A nanobody against a bacterial ABM domain-containing protein

The target, an ABM domain-containing protein from bacteria: MYGLIGRMLSVDGQRDALLDLLLEGTGEMPGCVSYIVARDPKDPNGIWITEVWETQAHHMASLKLPAVQTTIAKARPIIAGFAERFETEPVLRS

The starting nanobody, numbered sequentially like the target: EVQLAESGGGLVEPGGSLRLSCAASGRTISDDLLGWGRQAPGKQRELVATIKADGTTNYVDSVKGRFTISRDNAKNTVYLQMNSLKPEDTAVYYCNAVDGFWGAGAEQSWGQGTQVTVSS

Modelled complex:
Amino acid sequence: MYGLIGRMLSVDGQRDALLDLLLEGTGEMPGCVSYIVARDPKDPNGIWITEVWETQAHHMASLKLPAVQTTIAKARPIIAGFAERFETEPVLRS
Amino acid sequence: EVQLAESGGGLVEPGGSLRLSCAASGRTISDDLLGWGRQAPGKQRELVATIKADGTTNYVDSVKGRFTISRDNAKNTVYLQMNSLKPEDTAVYYCNAVDGFWGAGAEQSWGQGTQVTVSS
Repeated sequence: MYGLIGRMLSVDGQRDALLDLLLEGTGEMPGCVSYIVARDPKDPNGIWITEVWETQAHHMASLKLPAVQTTIAKARPIIAGFAERFETEPVLRS
Repeated sequence: EVQLAESGGGLVEPGGSLRLSCAASGRTISDDLLGWGRQAPGKQRELVATIKADGTTNYVDSVKGRFTISRDNAKNTVYLQMNSLKPEDTAVYYCNAVDGFWGAGAEQSWGQGTQVTVSS
């Protein structure tokens, strides 16, 4: 298992628009076990993202998917930055 | 693979100015999302300014109108001009470069930091 925890920042007033794009663009990705997006309650522009993938290769391949690329292009004007990033080794309940 | 080296920090009186520089090596950062974060003692690091490859900038409210981020792609360098400094700007300032613009997996690099102290 390959895990990622990160925090994206939206442009002021655009967090919910960025959340909508994240939810639209991340459906049905090969090797994606979990993809959870959440509002940061301490930062009105902050979005926490928790990703679990079967392998790192599946995560890297997802960035080349046409639906993901289309979503990235729409999101780029409303992304302000990237903050925390952690790699993890998820342990799932059997 | 990118190494980021900050400079230009120091001690300055309230109302003063500093210009921070961040030189990148190991690869070109001309297509990266570049930024400056800061970490005050006992606090989490906060991203205060960013600049996209197309020159579009974003700032947190606490520094708007006082700080200006800029980039010089020919020198592989990003800058932070800090004017009208306040004691609450005291922090270690870190340069940030993000390659690949998506999700939790965006590749981020941070420098070692430069201390800015605003005190009379």

Every structure and binding outcome here came from a computed prediction, not a measurement.

Round 1. With p.Trp102Asn + p.Gly103Arg in CDR3, the nanobody was predicted to bind far more weakly than the starting design, which remained the parent. Binder Trp102 had rested against target Met8, Leu22, Leu63, Thr71, Ile72, Ala75 and Ile79, a largely hydrophobic group, while binder Gly103 had only grazed the surface. The variant could not be placed reliably on the target. Losing the large ring or crowding the glycine's site could each have been responsible.

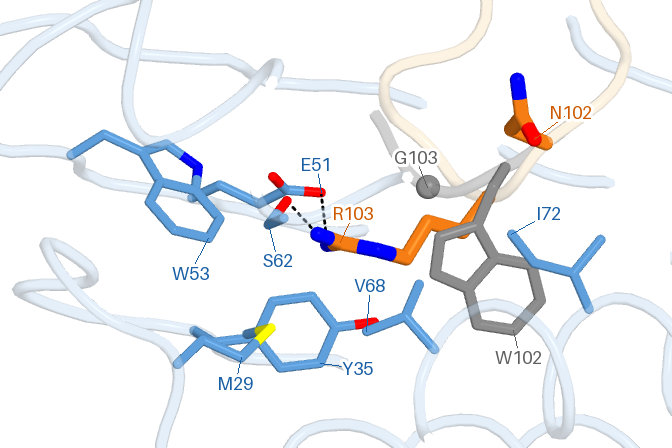
The site of p.Trp102Asn + p.Gly103Arg, with old side chains gray, new ones orange and target residues, including Tyr35, Glu51 and Ile72, blue. Each close-up shows one of several predicted models, with close polar atoms joined by dashes; some don't hold up in repeat predictions, and the text doesn't count them.

Round 2. The CDR3 pair p.Phe101Asp + p.Gln108Ile improved predicted binding and was carried forward. Binder position 101 traded packing on target Phe82 for a salt bridge with target Arg76. Binder position 108 gave up a hydrogen bond to the backbone of target Ala83, but now lay against target Glu84 and Arg85 as well as Phe82. A branched, nonpolar side chain may have suited this strand, although the credit could not be divided between the substitutions.

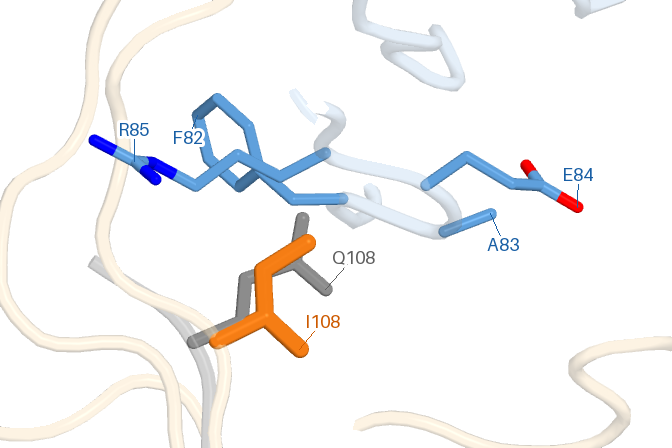
A close-up of p.Gln108Ile with target Phe82, Ala83, Glu84 and Arg85.

Round 3. After p.Val98Phe in CDR3, computed binding went down sharply, and the parent was kept. The valine had packed against target Phe82, whereas the variant had no dependable binding arrangement. Two aromatic rings can pack well together, but there was probably too little room here for a second one.

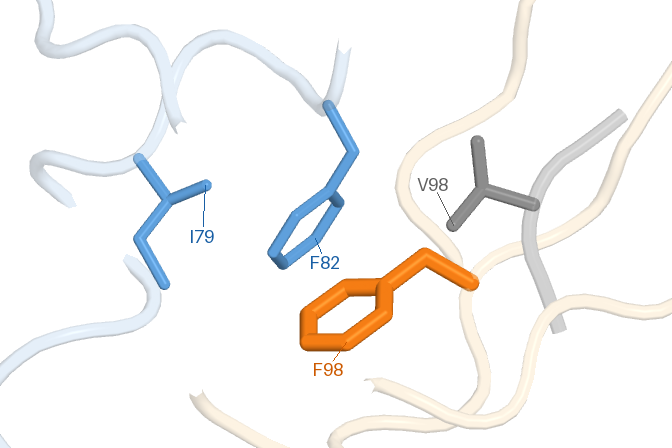
The substitution p.Val98Phe, drawn with target Ile79 and Phe82.

Round 4. The CDR3 variant p.Asp101Gln scored above the parent and replaced it. The salt bridge to target Arg76 disappeared, and the glutamine packed against target Phe82 instead. Binder Lys52 also gained packing on target Arg76, while binder Trp102 lost touch with target Leu21. A salt bridge must repay the cost of taking water away from two charges, so a neutral side chain lying against a ring may have been the better trade.

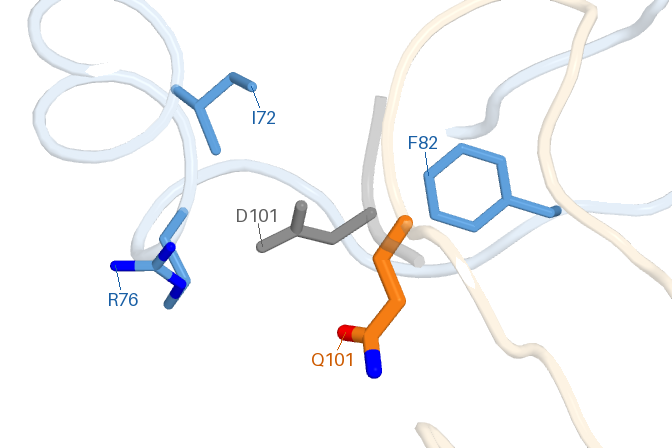
A view of p.Asp101Gln with target Ile72, Arg76 and Phe82.

Round 5. Predicted binding was reduced by p.Ile108Asn in CDR3, so the isoleucine stayed. It had covered the target strand from Phe82 to Arg85. The asparagine hydrogen-bonded to the backbone of target Phe82 and Ala83 but packed only against Arg85, and binder Lys52 lost its packing on target Arg76. The new hydrogen bonds apparently did not make up for the lost surface contact.

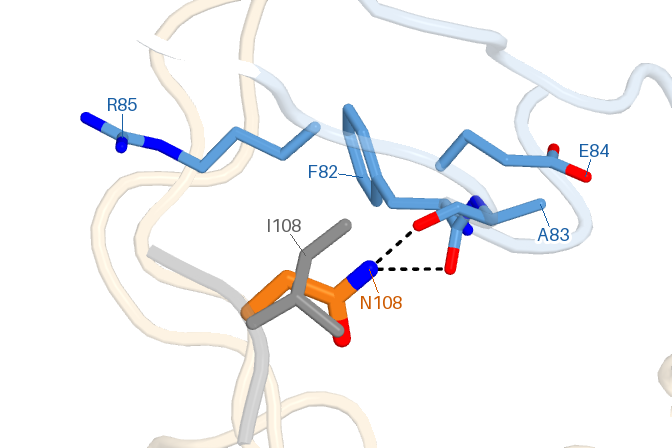
The site of p.Ile108Asn, with target Phe82 through Arg85.

Round 6. With p.Lys52Gly in CDR2, the design was expected to be a much weaker binder and was set aside. The lysine had leaned on target Arg76 and hydrogen-bonded to the backbone of target Ile79, jobs suited to a long carbon chain ending in an amine. Glycine, with no side chain, made no lasting contact. Farther away, the salt bridge between binder Glu107 and target Arg85 was also lost.

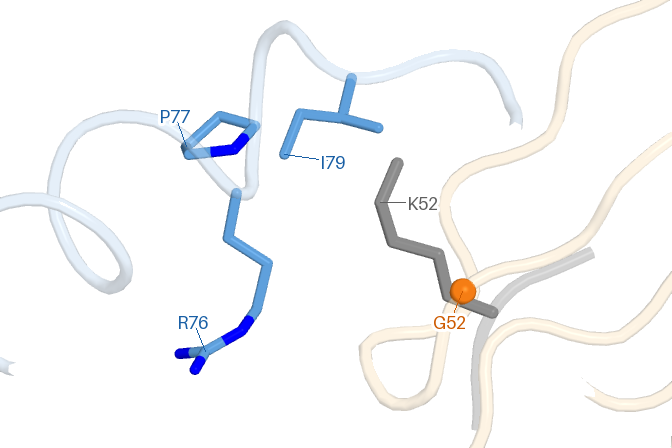
A close-up of p.Lys52Gly with target Arg76, Pro77 and Ile79.

Round 7. The CDR3 substitution p.Gly105Tyr scored far below the parent and was dropped. The glycine's backbone had hydrogen-bonded to target Arg85, whereas the tyrosine merely brushed target Leu63. The nanobody shifted on the target, and binder Lys52, Gln101 and Trp102 lost their packing on target Arg76, Phe82 and Met8, respectively. The loop probably needed glycine's small size or backbone freedom to sit as it had.

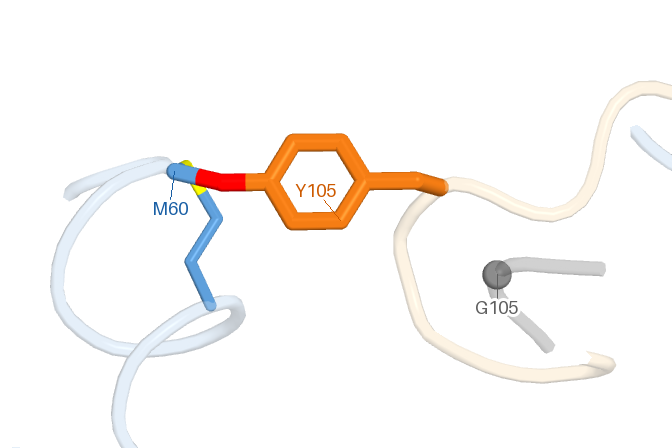
The substitution p.Gly105Tyr with target Met60, the old binder superimposed on the new pose.

Round 8. Predicted binding was essentially unchanged by p.Val98Thr in CDR3, and the parent kept its valine. Threonine packed against target Phe82 just as valine had. The two have nearly the same branched shape, though threonine carries a hydroxyl. Together with the phenylalanine of round 3, this suggested that size mattered more here than strict hydrophobicity.

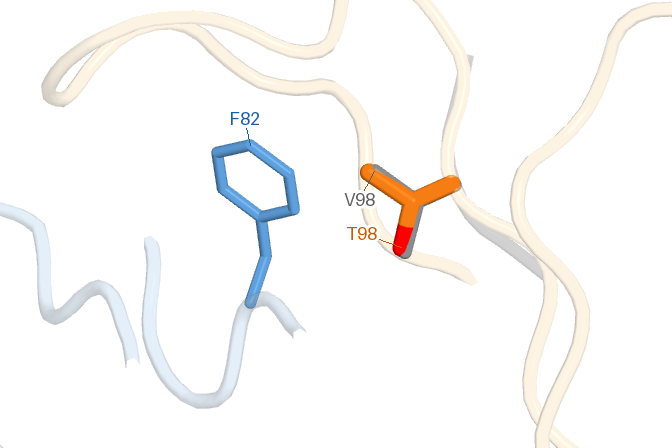
A view of p.Val98Thr with target Phe82.

Round 9. Combining p.Gly105Arg + p.Ile108Phe in CDR3 sent computed binding far down, and neither was retained. The phenylalanine touched the same target residues as the isoleucine, Phe82 through Arg85. The arginine found no stable partner, the glycine's backbone hydrogen bond to target Arg85 was gone, and the nanobody again moved. The resemblance to round 7 pointed toward the loss of binder Gly105, without clearing the phenylalanine.

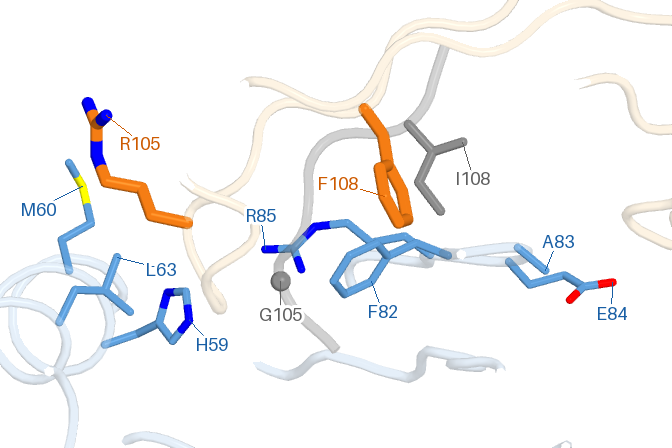
The pair p.Gly105Arg + p.Ile108Phe, drawn with target His59, Met60, Leu63 and Phe82 through Arg85.

Round 10. Carrying p.Trp102Val in CDR3, the nanobody was predicted to bind much more weakly, so the parent stood. The tryptophan had reached target Met8, Leu22, Thr71, Ile72, Ala75 and Ile79, bridging helices, a strand and a loop. With valine, no convincing complex emerged. Hydrophobic character alone seemed insufficient, presumably because so small a side chain could not span this pocket.

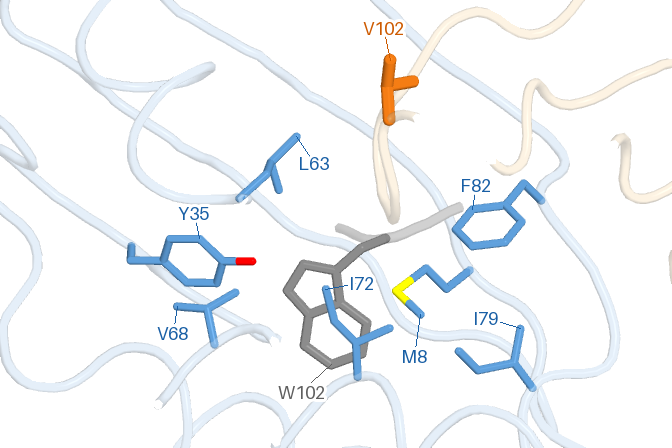
The p.Trp102Val variant overlaid on the parent's pose, with target residues including Met8, Ile72 and Ile79.

Round 11. The substitution p.Asn96Leu, at the base of CDR3, greatly reduced predicted binding and was discarded. The asparagine had made only glancing contact with target Phe82, and the variant's position on the target was uncertain. So slight a contact did not explain the loss, though the asparagine may have helped shape the loop.

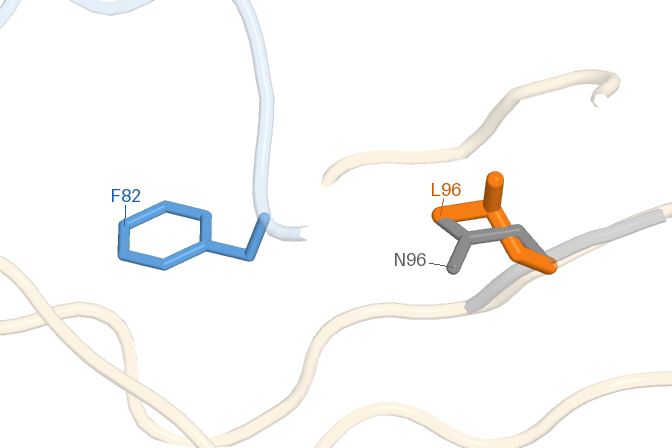
The p.Asn96Leu variant placed on the parent's pose, with target Phe82.

Round 12. With p.Gly100Asn in CDR3, the design was predicted to bind more tightly and became the parent. The glycine had made no consistent contact with the target. The asparagine packed against target Leu63, a helix residue, and binder Trp102 gained contact with the same leucine. Adding a side chain at this unused position probably extended the interface around the tryptophan.

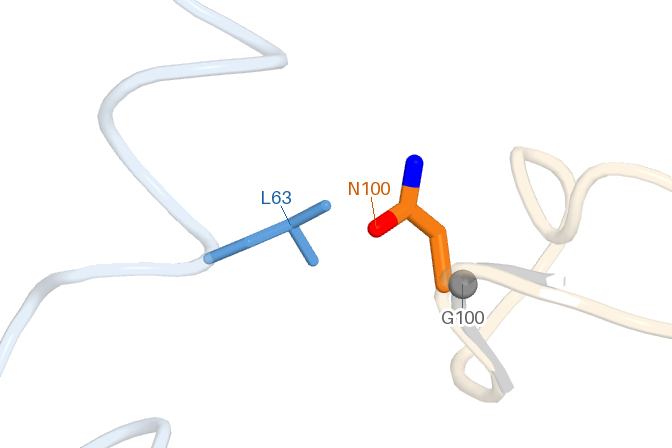
A close-up of p.Gly100Asn with target Leu63.

Round 13. The CDR3 variant p.Trp102Ile was expected to be a far weaker binder and was not adopted. Isoleucine still reached target Met8, Leu22, Thr71 and Ile72, but lacked the tryptophan's packing on target Leu21, Leu63, Ala75 and Ile79. Other contacts went too, including that of binder Gln101 with target Phe82. As with valine, a smaller side chain appeared to leave the pocket underfilled.

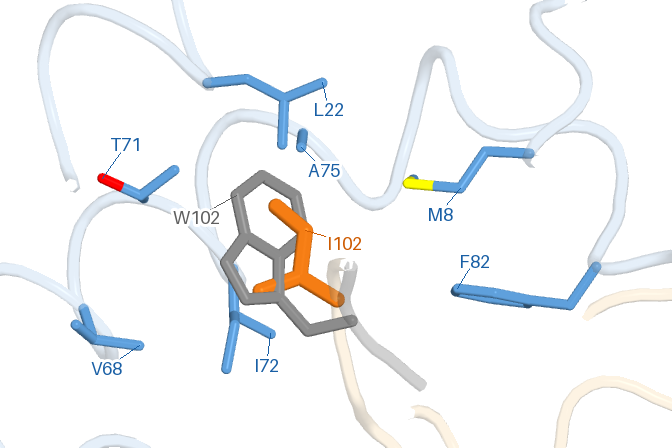
The site of p.Trp102Ile, with target residues including Met8, Leu22, Thr71 and Ile72.

Round 14. For p.Gln101Leu + p.Glu107Arg, both in CDR3, computed binding went down steeply, leaving the parent in place. Leucine preserved the glutamine's packing against target Phe82. The glutamate, however, had formed a salt bridge with target Arg85, which the incoming arginine scarcely contacted. Turning an attractive charge pair into a repulsive one was the likelier cause, although neither substitution was tried alone.

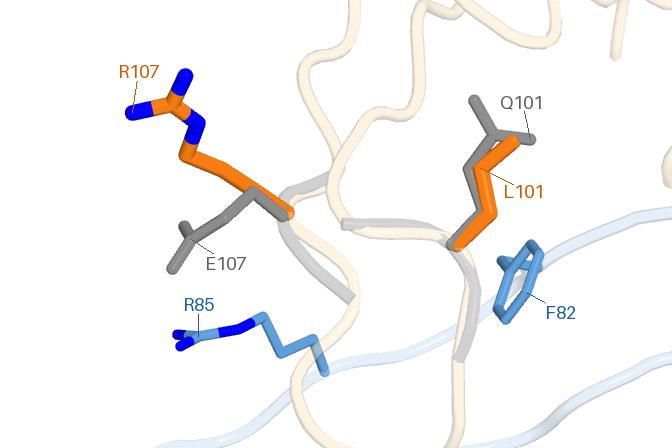
The pair p.Gln101Leu + p.Glu107Arg, shown with target Phe82 and Arg85.

Round 15. In CDR2, p.Thr50Leu scored far below the parent and was rejected. The threonine had both packed against target Ala80 and hydrogen-bonded to its backbone. Leucine, which has no hydroxyl, only skimmed target Ala80 and Gly81, and the binder's framework residue Leu47 lost contact with target Leu9, Gly81 and Ala83. Beyond removing a hydrogen bond, the bulkier side chain may have held this face of the nanobody away from the strand.

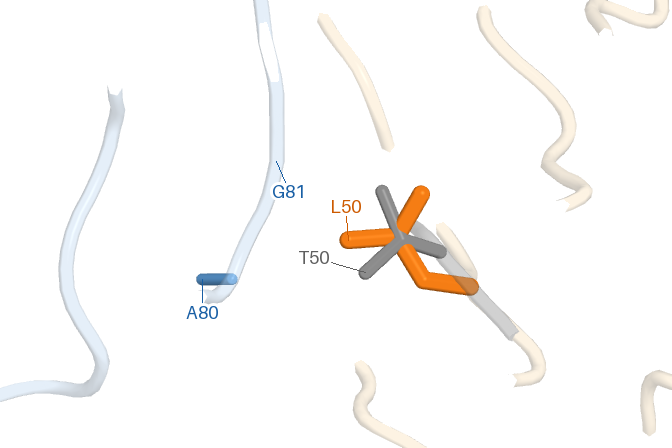
A view of p.Thr50Leu with target Ala80 and Gly81.

Round 16. The CDR3 combination p.Ala104Asn + p.Ile108Phe was predicted to bind far more weakly and went no further. The alanine had nestled against target Leu4, Ile5, Ile49 and Glu51. Asparagine kept most of that packing and added hydrogen bonds, including ones to the backbone of target Gly6 and Ile49, while the phenylalanine kept the isoleucine's partners. Binder Trp102, however, lost contact with target Met8 and Leu63. Extra bulk may have unseated the loop, but either substitution could have contributed.

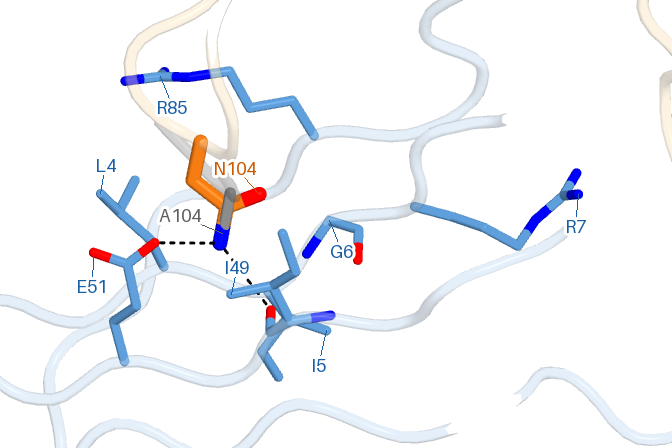
A close-up of p.Ala104Asn with target residues including Leu4, Gly6, Ile49 and Glu51.

Round 17. Under p.Leu33Val + p.Asn96Met, in CDR1 and CDR3 respectively, predicted binding was greatly reduced, and the parent was retained. Binder Leu33 had lain against target Gly81 and Phe82, but the variant gave no trustworthy model of the complex. Valine may have been too short to reach them, and replacing binder Asn96 with a nonpolar residue echoed round 11. The two effects could not be separated.

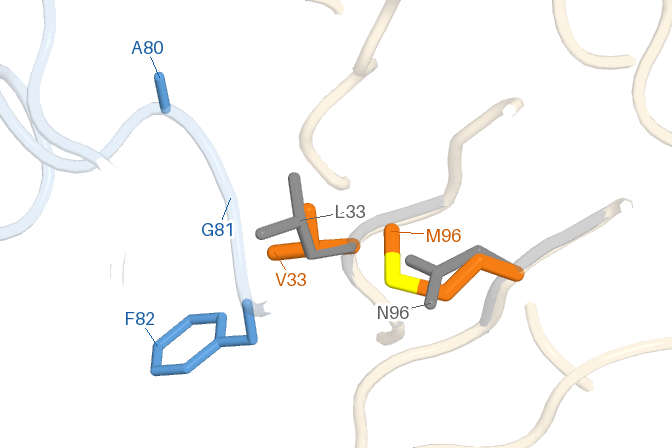
The p.Leu33Val + p.Asn96Met variant superimposed on the parent's pose, with target Ala80, Gly81 and Phe82.

Round 18. With p.Thr50Val + p.Ala106Val, in CDR2 and CDR3, the nanobody was expected to be a much weaker binder, and both substitutions were left behind. Its placement was too uncertain to assign contacts. Valine matched the shape of binder Thr50 but lacked a hydroxyl for the hydrogen bond to target Ala80. At binder position 106, it added bulk where alanine had fitted against target Phe82. Either change could plausibly have caused the loss.

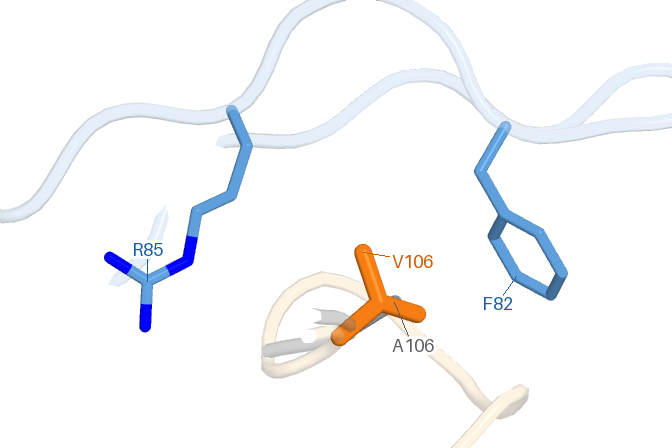
The site of p.Ala106Val, with target Phe82 and Arg85.

Round 19. With p.Ala106Ser in CDR3, computed binding went down, so the alanine was kept. Serine preserved both the packing on target Phe82 and the backbone hydrogen bond to target Arg85. The neighbouring binder Gly105, however, lost its own backbone hydrogen bond to that arginine. Even an added hydroxyl may have been enough to disturb this stretch of the loop.

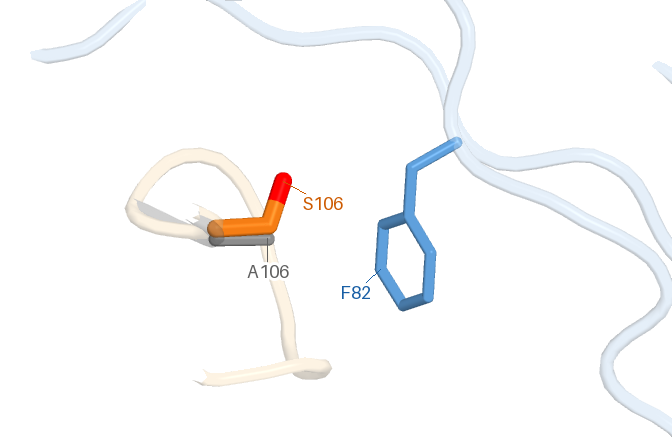
The substitution p.Ala106Ser, drawn with target Phe82.

The best design overall was the parent established in round 12. It differed from the start by p.Gly100Asn + p.Phe101Gln + p.Gln108Ile and was predicted to bind far more tightly, with a confidently modelled interface.

Its sequence: EVQLAESGGGLVEPGGSLRLSCAASGRTISDDLLGWGRQAPGKQRELVATIKADGTTNYVDSVKGRFTISRDNAKNTVYLQMNSLKPEDTAVYYCNAVDNQWGAGAEISWGQGTQVTVSS

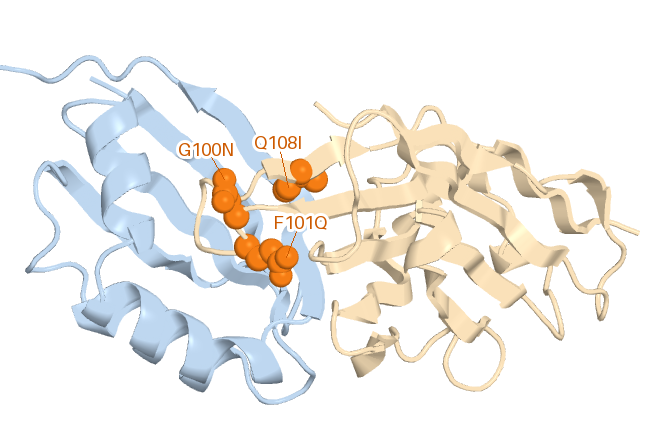
The whole final complex, with the target pale blue, the binder pale orange and the side chains that differ from the start as orange spheres.

The predictions favored a binder that filled the target's hydrophobic pocket and followed its strand from Ala80 to Arg85. The pocket, lined by target Met8, Leu21, Leu22, Leu63, Thr71, Ile72, Ala75 and Ile79, called for tryptophan at binder position 102, with binder Asn100 adding contact at target Leu63. Around target Phe82, the preferred binder residues were neutral glutamine over aspartate at 101, isoleucine over asparagine at 108, and something the size of valine or threonine at 98. Binder Leu33 and Leu47 supplied further nonpolar packing along the strand.

The favored polar contacts lay at the two ends of that strand. At one end, binder Thr50 and Lys52 hydrogen-bonded to the backbone of target Ala80 and Ile79. At the other, target Arg85 met the negative charge of binder Glu107 and the backbone of binder Gly105 and Ala106. The predictions favored keeping binder positions 103 to 106 small, although the evidence at 103, 104 and 107 came only from paired substitutions.

In the binder, the predictions argued against shrinking Trp102, removing the Lys52 side chain, adding bulk at 98 or 105, making Thr50 or Asn96 nonpolar, and probably placing a positive charge opposite target Arg85. Extra hydrogen bonds or salt bridges did not reliably improve predicted binding when they came at the expense of packing.